A glutamate at the very end of the chain marks one edge of this binding site. It belongs to the target, a YjbQ family protein from Euryarchaeota, and lies beside a stretch of β-sheet with exposed hydrophobic side chains. A 63-residue minibinder lays two helices across this surface. All structures here are models, and the effects on binding are estimates that no experiment has tested.

Target sequence: MEIFTVSTGRREAKDITPSIKEAVKKLAGGRSGVAFVFTFHTTTALVVNEAESGLMDDLIDAYFSIIPKLNYKHNRIDNNAEAHIMSSAVGNSVALPVEEGELKLGTWQSILLLEFDGPRTRKVGVKFIAE

Starting binder sequence: SDADEDERMIRRLRRIIAMLRRQLAESAGSGDDDEARADRMMTMQIINRLEAMIAFLEAEMRQ

Computed backbone of the complex, before any changes:
């Protein structure tokens, strides 16, 4: 398993595809299988989408626009209940095929870390399962 | 063809899932500590993601 850090700004989507590709090359050693990518945090999420800067901003804005505006009890202590809920709703992991040591992505697919709180230093894990 | 590639991928994913399920069954006799529980939970999450990939590929093949 490989773990790396990502420096995030407040409410930011980051393309972490290069770091995932590097980790997969290291872990797979030319083998085929599956890469499992996951976050260690409860205010971030992972998606596979296009790494176009406008869409990356739109993803963050859209998620914040659809979450219910309630008097969340968690906001009594941390004022970030919305970030926790969006993290849970979007999901904190993705799985992707690996072919002969290389992460297999479609032409428009990137792996994005969605920061719903921040700014923070975040950890991302990569696990390789050989076939 | 694309359908042949999808079928091969589904077979590969099913083999990986079968291996992970065997690991999960073997760990059921292990200790009940927090590390063992976390490992079993992660294995279940991986299986769930792989099953979702299979469902997606099967739906693609029906189009």
């Amino acid at each position: 398993m490989e773990i790396f850090t990502v420096s995030t700004g407040r409410r930011e989507a980051k393309d972490i595809t290069p770091s995932i590709k590097e980790a997969v090359k290291k872990l797979a050693g030319g083998r085929s299988g599956v890469a499992f990518v996951f976050t260690f945090h409860t205010t971030t999420a992972l998606v596979v989408n296009e790494a176009e800067s406008g869409l990356m901003d739109d993803l963050i804005d859209a998620y914040f626009s659809i979450i219910p505006k309630l008097n969340y009890k968690h906001n009594r202590i941390d004022n970030n209940a919305e970030a926790h809920i969006m993290s849970s709703a979007v999901g904190n992991s993705v799985a992707l095929p690996v072919e002969e040591g290389e992460l297999k992505l479609g032409t428009w697919q990137s792996i994005l870390l969605l920061e719903f709180d921040g700014p923070r230093t975040r950890k991302v894990g990569v696990k390789f399962i050989a076939e | 063809s694309d359908a042949d590639e999808d079928e091969r991928m589904i077979r590969r994913l099913r083999r990986i899932i079968a291996m992970l399920r065997r690991q999960l069954a073997e760990s059921a006799g292990s200790g009940d500590d927090d590390e063992a529980r976390a490992d079993r939970m992660m294995t279940m999450q991986i299986i769930n993601r792989l099953e979702a990939m299979i469902a997606f590929l099967e739906a693609e093949m029906r189009q």

In the starting model, the binder's first helix sets M9 against target P97, I16 against target E131, and R12 in salt bridges with target E99 and E131. The second helix covers the sheet with M42, I46, R49, L50 and M53, which meet target F38, F36, S93, V34, A95 and their neighbors.

Each step makes several changes to the parent sequence, meaning the best design so far. Changed residues always belong to the binder, and the partners they touch belong to the target.

## Step 1: I16A, L20W, I46F, L50A

I16 rests on E131, L20 grazes I129, I46 lies on F36 and I129, and L50 covers V34. The variant is predicted to bind far less tightly than the parent sequence, which is retained. No reliable pose emerges. Shrinking two hydrophobic side chains while enlarging two others may spoil the fit against the sheet.

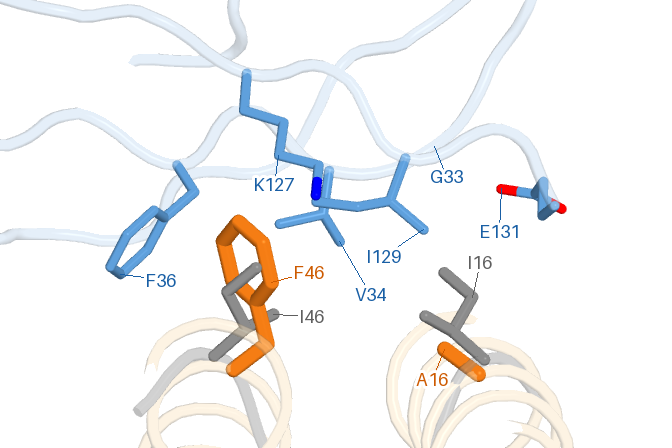
I46F and I16A near target V34, F36, I129 and E131, with the variant laid onto the parent's pose, old side chains gray, new ones orange and target residues blue. Dashes in these pictures mark polar contacts in a single prediction; only those that persist from model to model count as bonds in the text.

## Step 2: I16T, Q45R, I46Y, L50T

The same contacts of I16, I46 and L50 are involved, along with Q45, which only brushes F36. The computation predicts much weaker binding, so the parent stays. The model cannot place this variant with confidence. Three hydroxyl groups arrive on a hydrophobic face, and burying them without hydrogen-bond partners could be costly.

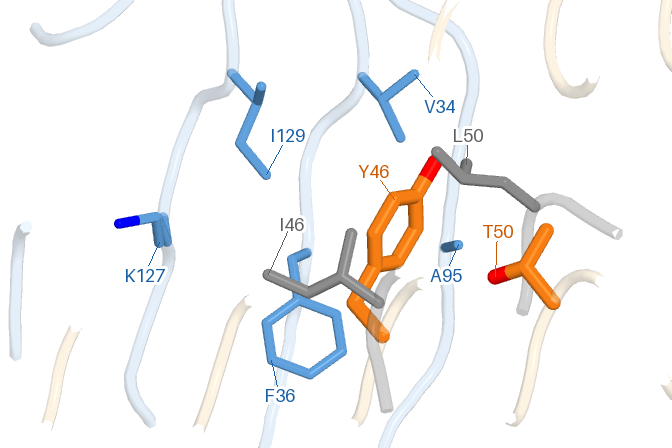
I46Y and L50T near target V34, F36, A95 and I129.

## Step 3: R12M, L13F, M19R, M53L

R12 pairs with E99 and E131, L13 grazes V34, M19 just reaches I129 and A130, and M53 lies on A95 and P97. Carrying these changes, the binder forms a stronger predicted interaction, and it becomes the parent sequence.

M12 now packs against G33 and E131, and F13 spans V34 and P97, while L53 keeps only A95. R19 hydrogen-bonds to the backbone of A130 and E131. Unchanged residues also gain: R15 forms a salt bridge with E131, and I16 settles onto G33 and V34. The first helix seems to seat more closely, with nonpolar side chains at the center and arginines at the chain end, though no single change can be credited.

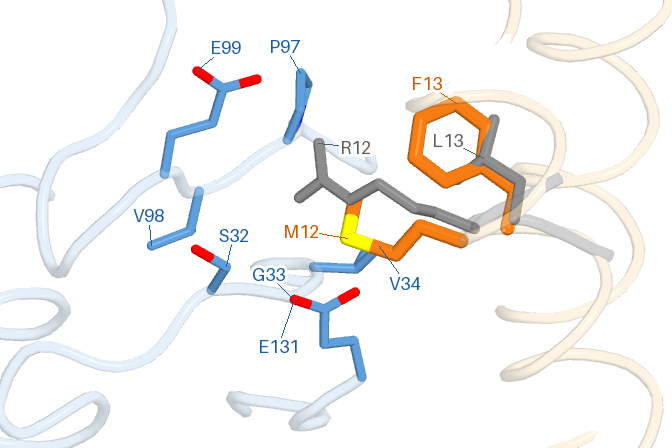
R12M and L13F near target G33, V34, P97, E99 and E131.

## Step 4: L24I, Q45R, R49S, L50S

L24 has no lasting target contact, Q45 rests on F36, and L50 covers V34. R49 lies on A95 and hydrogen-bonds to S93, including its backbone. According to the model, the changes greatly decrease binding, and they are dropped.

R45 stays on F36 and gains a hydrogen bond to N92, while I24 remains out of contact. S49 touches F36 and A95 but loses the bonds to S93. S50 hardly reaches V34 or A95, and L53 leaves A95. Two adjacent serines probably cover this hydrophobic patch too thinly.

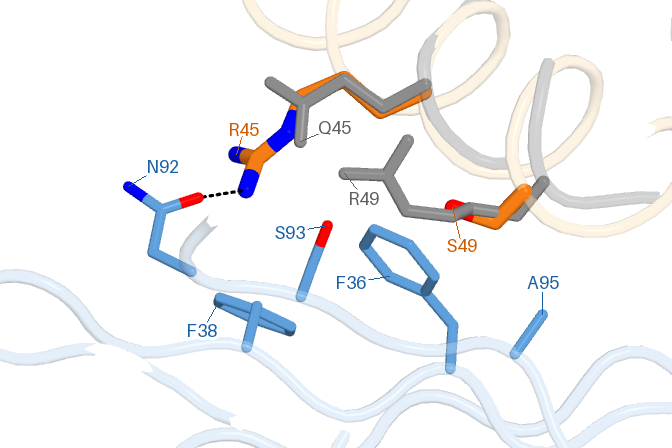
R49S and Q45R near target F36, N92, S93 and A95.

## Step 5: M9W, I16K, Q45W, R49M

M9 touches P97 and K104, Q45 touches F36, and R49 bonds to S93. In this parent, I16 nestles among G33, V34, I129, A130 and E131. The predicted interaction loses much of its strength, and the parent stands. With no dependable pose, the cause is uncertain, but lysine at 16 would bring a charge into a largely nonpolar spot.

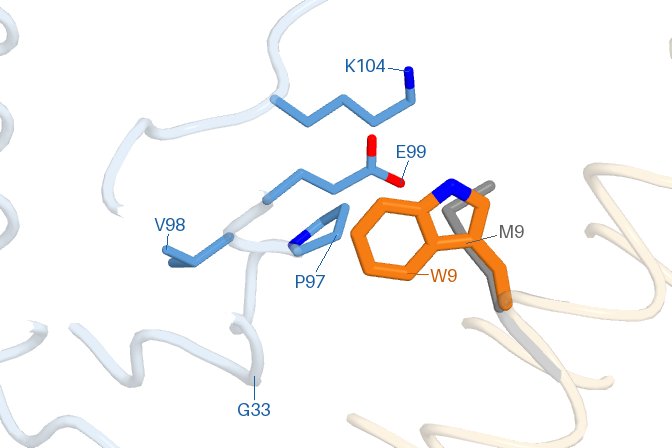
M9W near target P97, E99 and K104, with the variant laid onto the parent's pose.

## Step 6: E5N, M12H, I16Y, R19L

E5 pairs with K104 but sits near the like-charged E99. M12, I16 and R19 all meet the chain end at E131. This variant is expected to bind far less tightly and is set aside. Its placement is unresolved. Tyrosine may be too large for the space at 16, and leucine cannot supply the side-chain hydrogen bonds of R19.

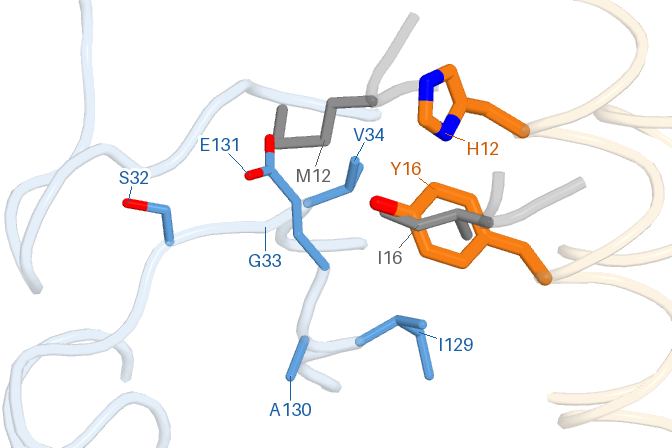
I16Y and M12H near target G33, V34, I129 and E131.

## Step 7: F13M, R19H, M42L, Q45V

F13 spans V34 and P97, R19 bonds to the terminal backbone, M42 lies on F36 and F38, and Q45 touches F36. The screen predicts sharply weakened binding, leaving the parent in place. No trustworthy complex results. I16 is intact here, so keeping it is not enough; the lost ring at 13 or the shorter reach at 19 may matter.

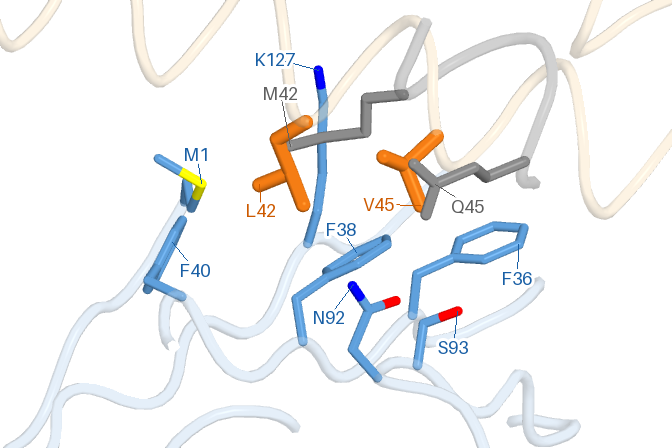
M42L and Q45V near target F36, F38, N92 and S93.

## Step 8: M12L, R19I, M42L, R49N

M12 covers G33 and E131, M42 covers F36 and F38, and the arginines bond to the chain end and to S93. With these changes, the modeled interaction is far weaker, and the parent is kept. The pose is uncertain. Polar anchors are altered on both helices at once, and branched leucine may not follow the surface as flexible methionine does.

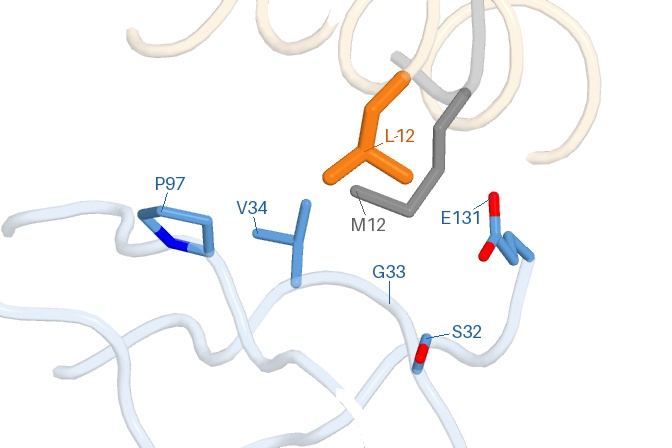
M12L near target S32, G33, V34 and E131.

## Step 9: M12N, I16L, R19F, Q45I

M12, I16 and R19 line the groove running from G33 to E131, while Q45 rests on F36. The model indicates a large decrease in binding, so nothing carries forward. It offers no firm pose. Leucine matches isoleucine in size but branches differently, which could matter in a close fit, although the lost hydrogen bonds at 19 are an equally plausible cause.

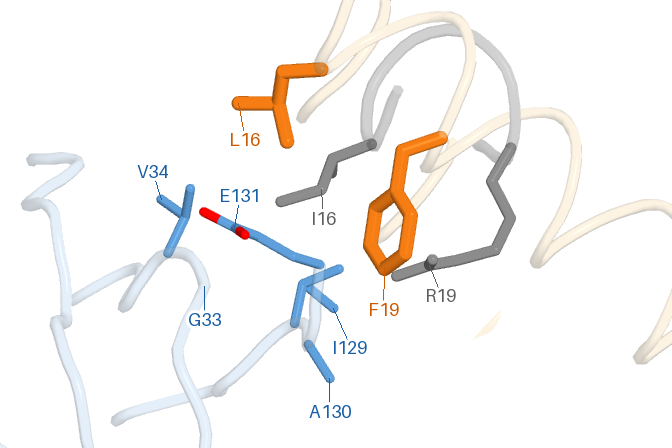
I16L and R19F near target V34, I129, A130 and E131.

## Step 10: I16A, R19Q, Q45P, L53V

I16 sits between V34 and I129, R19 holds the terminal backbone, Q45 touches F36, and L53 touches A95. The computed interaction falls far below the parent's, and the variant is discarded. Its binding mode is undetermined. Alanine would leave a gap at 16, and proline, lacking a backbone NH, is likely to disrupt the second helix.

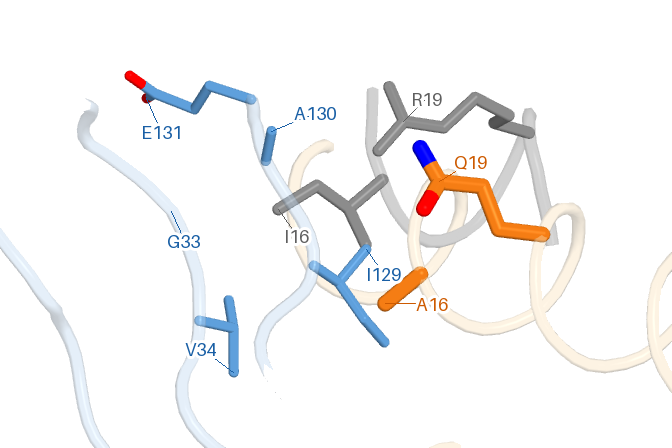
I16A and R19Q near target G33, V34, A130 and E131.

## Step 11: M12K, F13Y, I16F, R19K

These first-helix residues together cover G33, V34, P97 and the target's last residues. The variant is predicted to bind much less tightly, and the parent remains. No convincing arrangement is found. Although the changes at 13 and 19 look conservative, tyrosine adds a hydroxyl beside nonpolar partners, and lysine lacks arginine's broad hydrogen-bonding group. A ring at 16 may also crowd the groove.

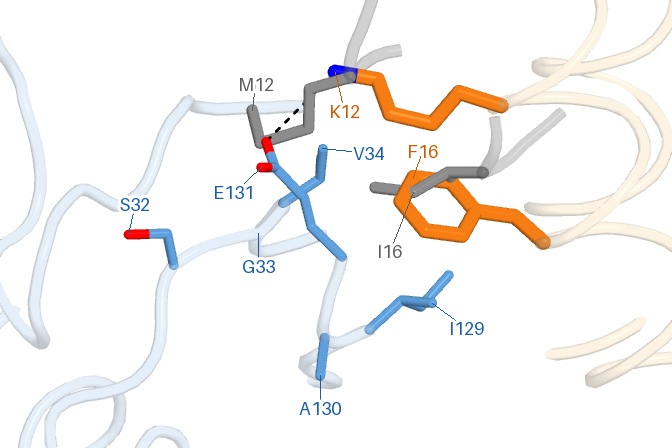
I16F and M12K near target G33, V34, I129 and E131.

## Step 12: E5A, M12L, I46Y, L50F

E5 pairs with K104, M12 covers G33 and E131, I46 lies on F36 and I129, and L50 covers V34. The computation points to greatly weakened binding, so the parent holds. The model settles on no clear pose. Two aromatic rings a helical turn apart might prop the second helix away from the sheet.

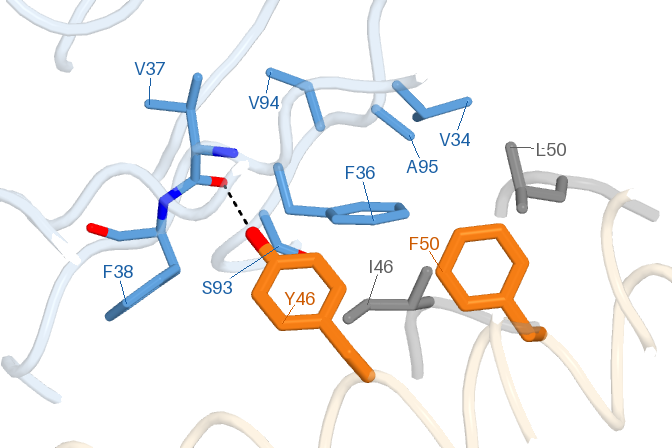
I46Y and L50F near target V34, F36, F38 and A95.

## Step 13: F13Y, I16Y, M42Y, R49I

F13 and I16 share V34, M42 touches F36 and F38, and R49 bonds to S93. So altered, the binder makes a far weaker predicted interaction and is not kept. There are no reliable contacts to inspect, but three tyrosines add bulk and polarity where the parent already packs against the target.

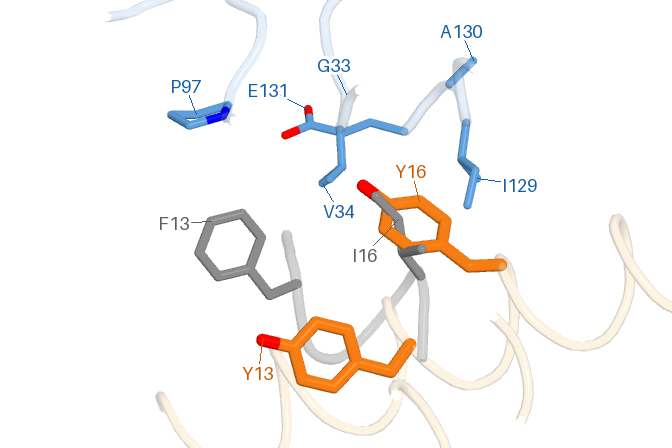
I16Y and F13Y near target G33, V34, P97 and I129.

## Step 14: E5A, R15K, R49K, L50R

E5 and R15 form salt bridges with K104 and E131, R49 bonds to S93, and L50 covers V34. According to the model, binding decreases steeply, and the parent is unchanged. The pose is again doubtful. The lysines preserve charge, whereas arginine at 50 introduces one opposite a valine, making it a reasonable suspect.

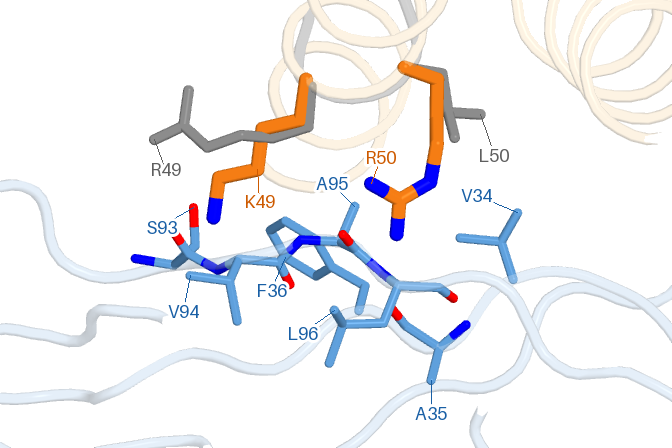
R49K and L50R near target V34, S93 and A95, with the variant laid onto the parent's pose.

## Step 15: M9E, R15L, I16V, R49G

M9 touches P97 and K104, R15 pairs with E131, I16 fills the groove, and R49 bonds to S93. The modeled interaction loses a great deal of strength, and the changes are abandoned. No position on the target is well supported. Glutamate at 9 could repel E99, leucine forfeits a salt bridge, and glycine tends to loosen a helix.

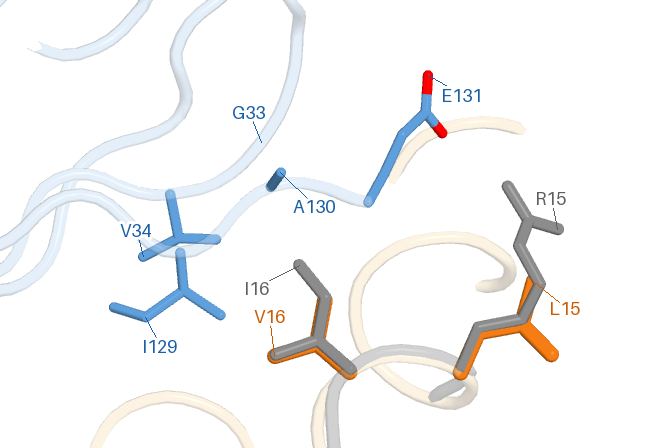
I16V and R15L near target V34, I129 and E131, with the variant laid onto the parent's pose.

## Step 16: M9W, R49A, L50T, L53H

M9 touches P97 and K104, R49 bonds to S93, L50 covers V34, and L53 rests on A95. The variant is predicted to bind more tightly and becomes the parent sequence.

W9 lies across P97, E99 and K104. H53 hydrogen-bonds to the backbone of A95 and packs against L96 and P97. A49 touches F36 and A95, while T50 only skims V34 and A95. R8 gains a salt bridge with E99, and E5 loses its bridge with K104.

The bonds to S93 are evidently dispensable in this setting. Step 4 also shortened 49 and 50, so the new contacts at 9 and 53 may supply what that variant lacked, and alanine also suits a helix better than serine. M9W and L50T each appeared earlier in variants with much weaker predicted binding, a reminder that a group's result does not judge each member.

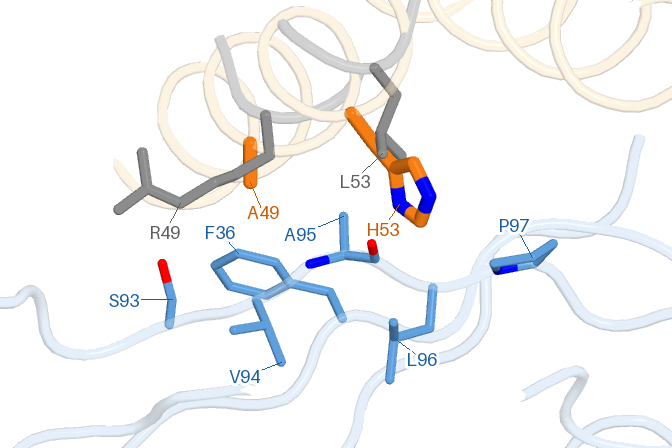
R49A and L53H near target F36, A95, L96 and P97.

## Step 17: W9Y, M12N, I46V, H53V

W9 covers P97, E99 and K104, and M12 touches S32, G33 and E131. I46 lies on F36 and I129, and H53 bonds to the A95 backbone. The screen predicts much weaker binding, so the parent is retained. No credible pose appears. Every replacement is smaller, which probably reduces packing, and valine cannot reproduce the histidine's hydrogen bond.

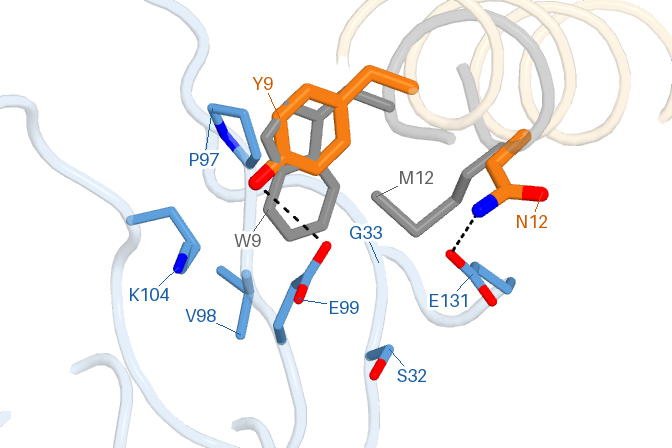
W9Y and M12N near target G33, P97, E99, K104 and E131.

## Step 18: M12E, I16V, R19F, Q45F

M12 and I16 flank G33 and E131, R19 bonds to the A130 backbone, and Q45 brushes F36. Carrying these changes, the binder has a far weaker computed interaction, and the parent stays. The model cannot dock it reliably. Glutamate at 12 would face the negatively charged chain end, just as the nearby arginine at 19 is removed.

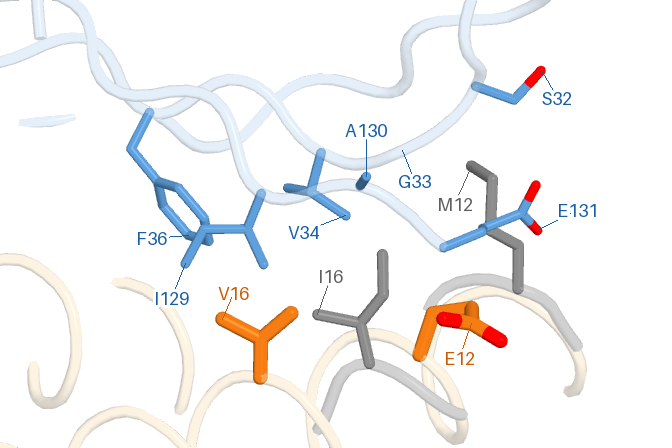
I16V and M12E near target S32, G33, V34 and E131.

## Step 19: E5K, D39E, I46Y, A49M

E5 lies near the like-charged E99, D39 grazes K127, I46 covers F36 and I129, and A49 touches F36 and A95. The model predicts a large decrease in binding, and the changes are not adopted.

Neither K5 nor E39 holds a steady contact. Y46 extends to F38 and K127, M49 extends to F38, S93 and V94, and L20 reaches I129. Meanwhile, I16 loses I129 and M42 loses F36. The larger side chains may displace established packing, but the contacts alone do not explain so large a loss.

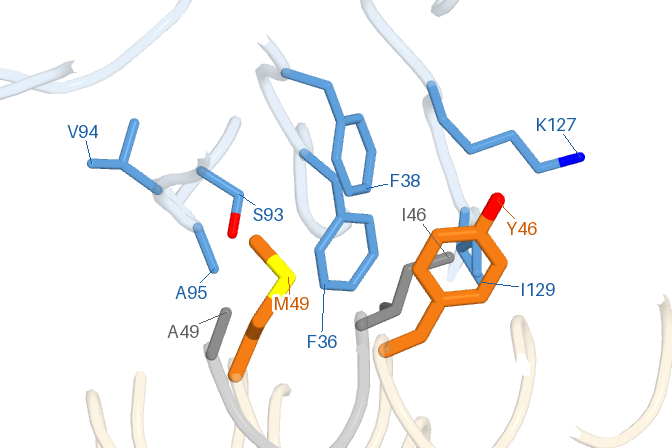
A49M and I46Y near target F36, F38, S93, A95 and I129.

## What the target favors

The best design comes from step 16 and is predicted to bind far better than the starting binder, with a confidently modeled interface. It carries M9W, R12M, L13F, M19R, R49A, L50T and M53H.

Final binder sequence: SDADEDERWIRMFRRIIARLRRQLAESAGSGDDDEARADRMMTMQIINATEAHIAFLEAEMRQ

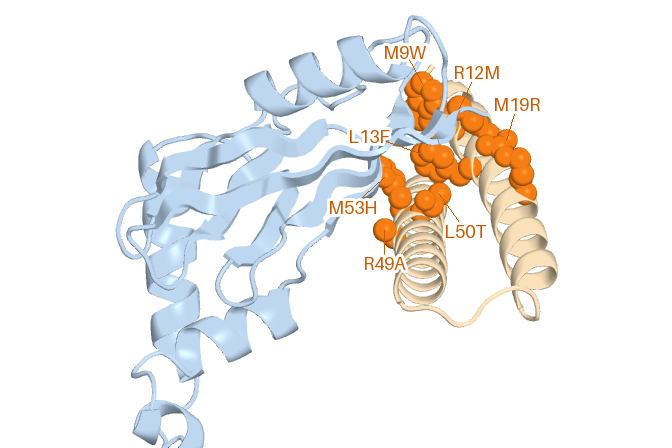
The final complex, with the target pale blue, the binder pale orange and side chains that differ from the start as orange spheres.

The predictions favor a close-fitting hydrophobic center. On the first helix, this means tryptophan at 9 over target P97, methionine at 12 beside G33, phenylalanine at 13 across V34 and P97, and isoleucine at 16 between V34 and I129. On the second, M42 and I46 cover target F36, F38 and I129. Small residues at 49 and 50 are compatible with this fit when accompanied by W9 and by H53, which bonds to the target backbone at A95.

At the rim, the models favor arginines: binder R8 for target E99, R15 for E131, and R19 for the backbone of A130.

The predictions discourage replacing I16 or I46, giving up R19, placing acidic residues near target E99 or E131 at positions 9 and 12, burying charge against V34, and putting proline or glycine within the second helix. Because every step combines several changes, these preferences are best supported as a set, and the contribution of each residue remains an inference.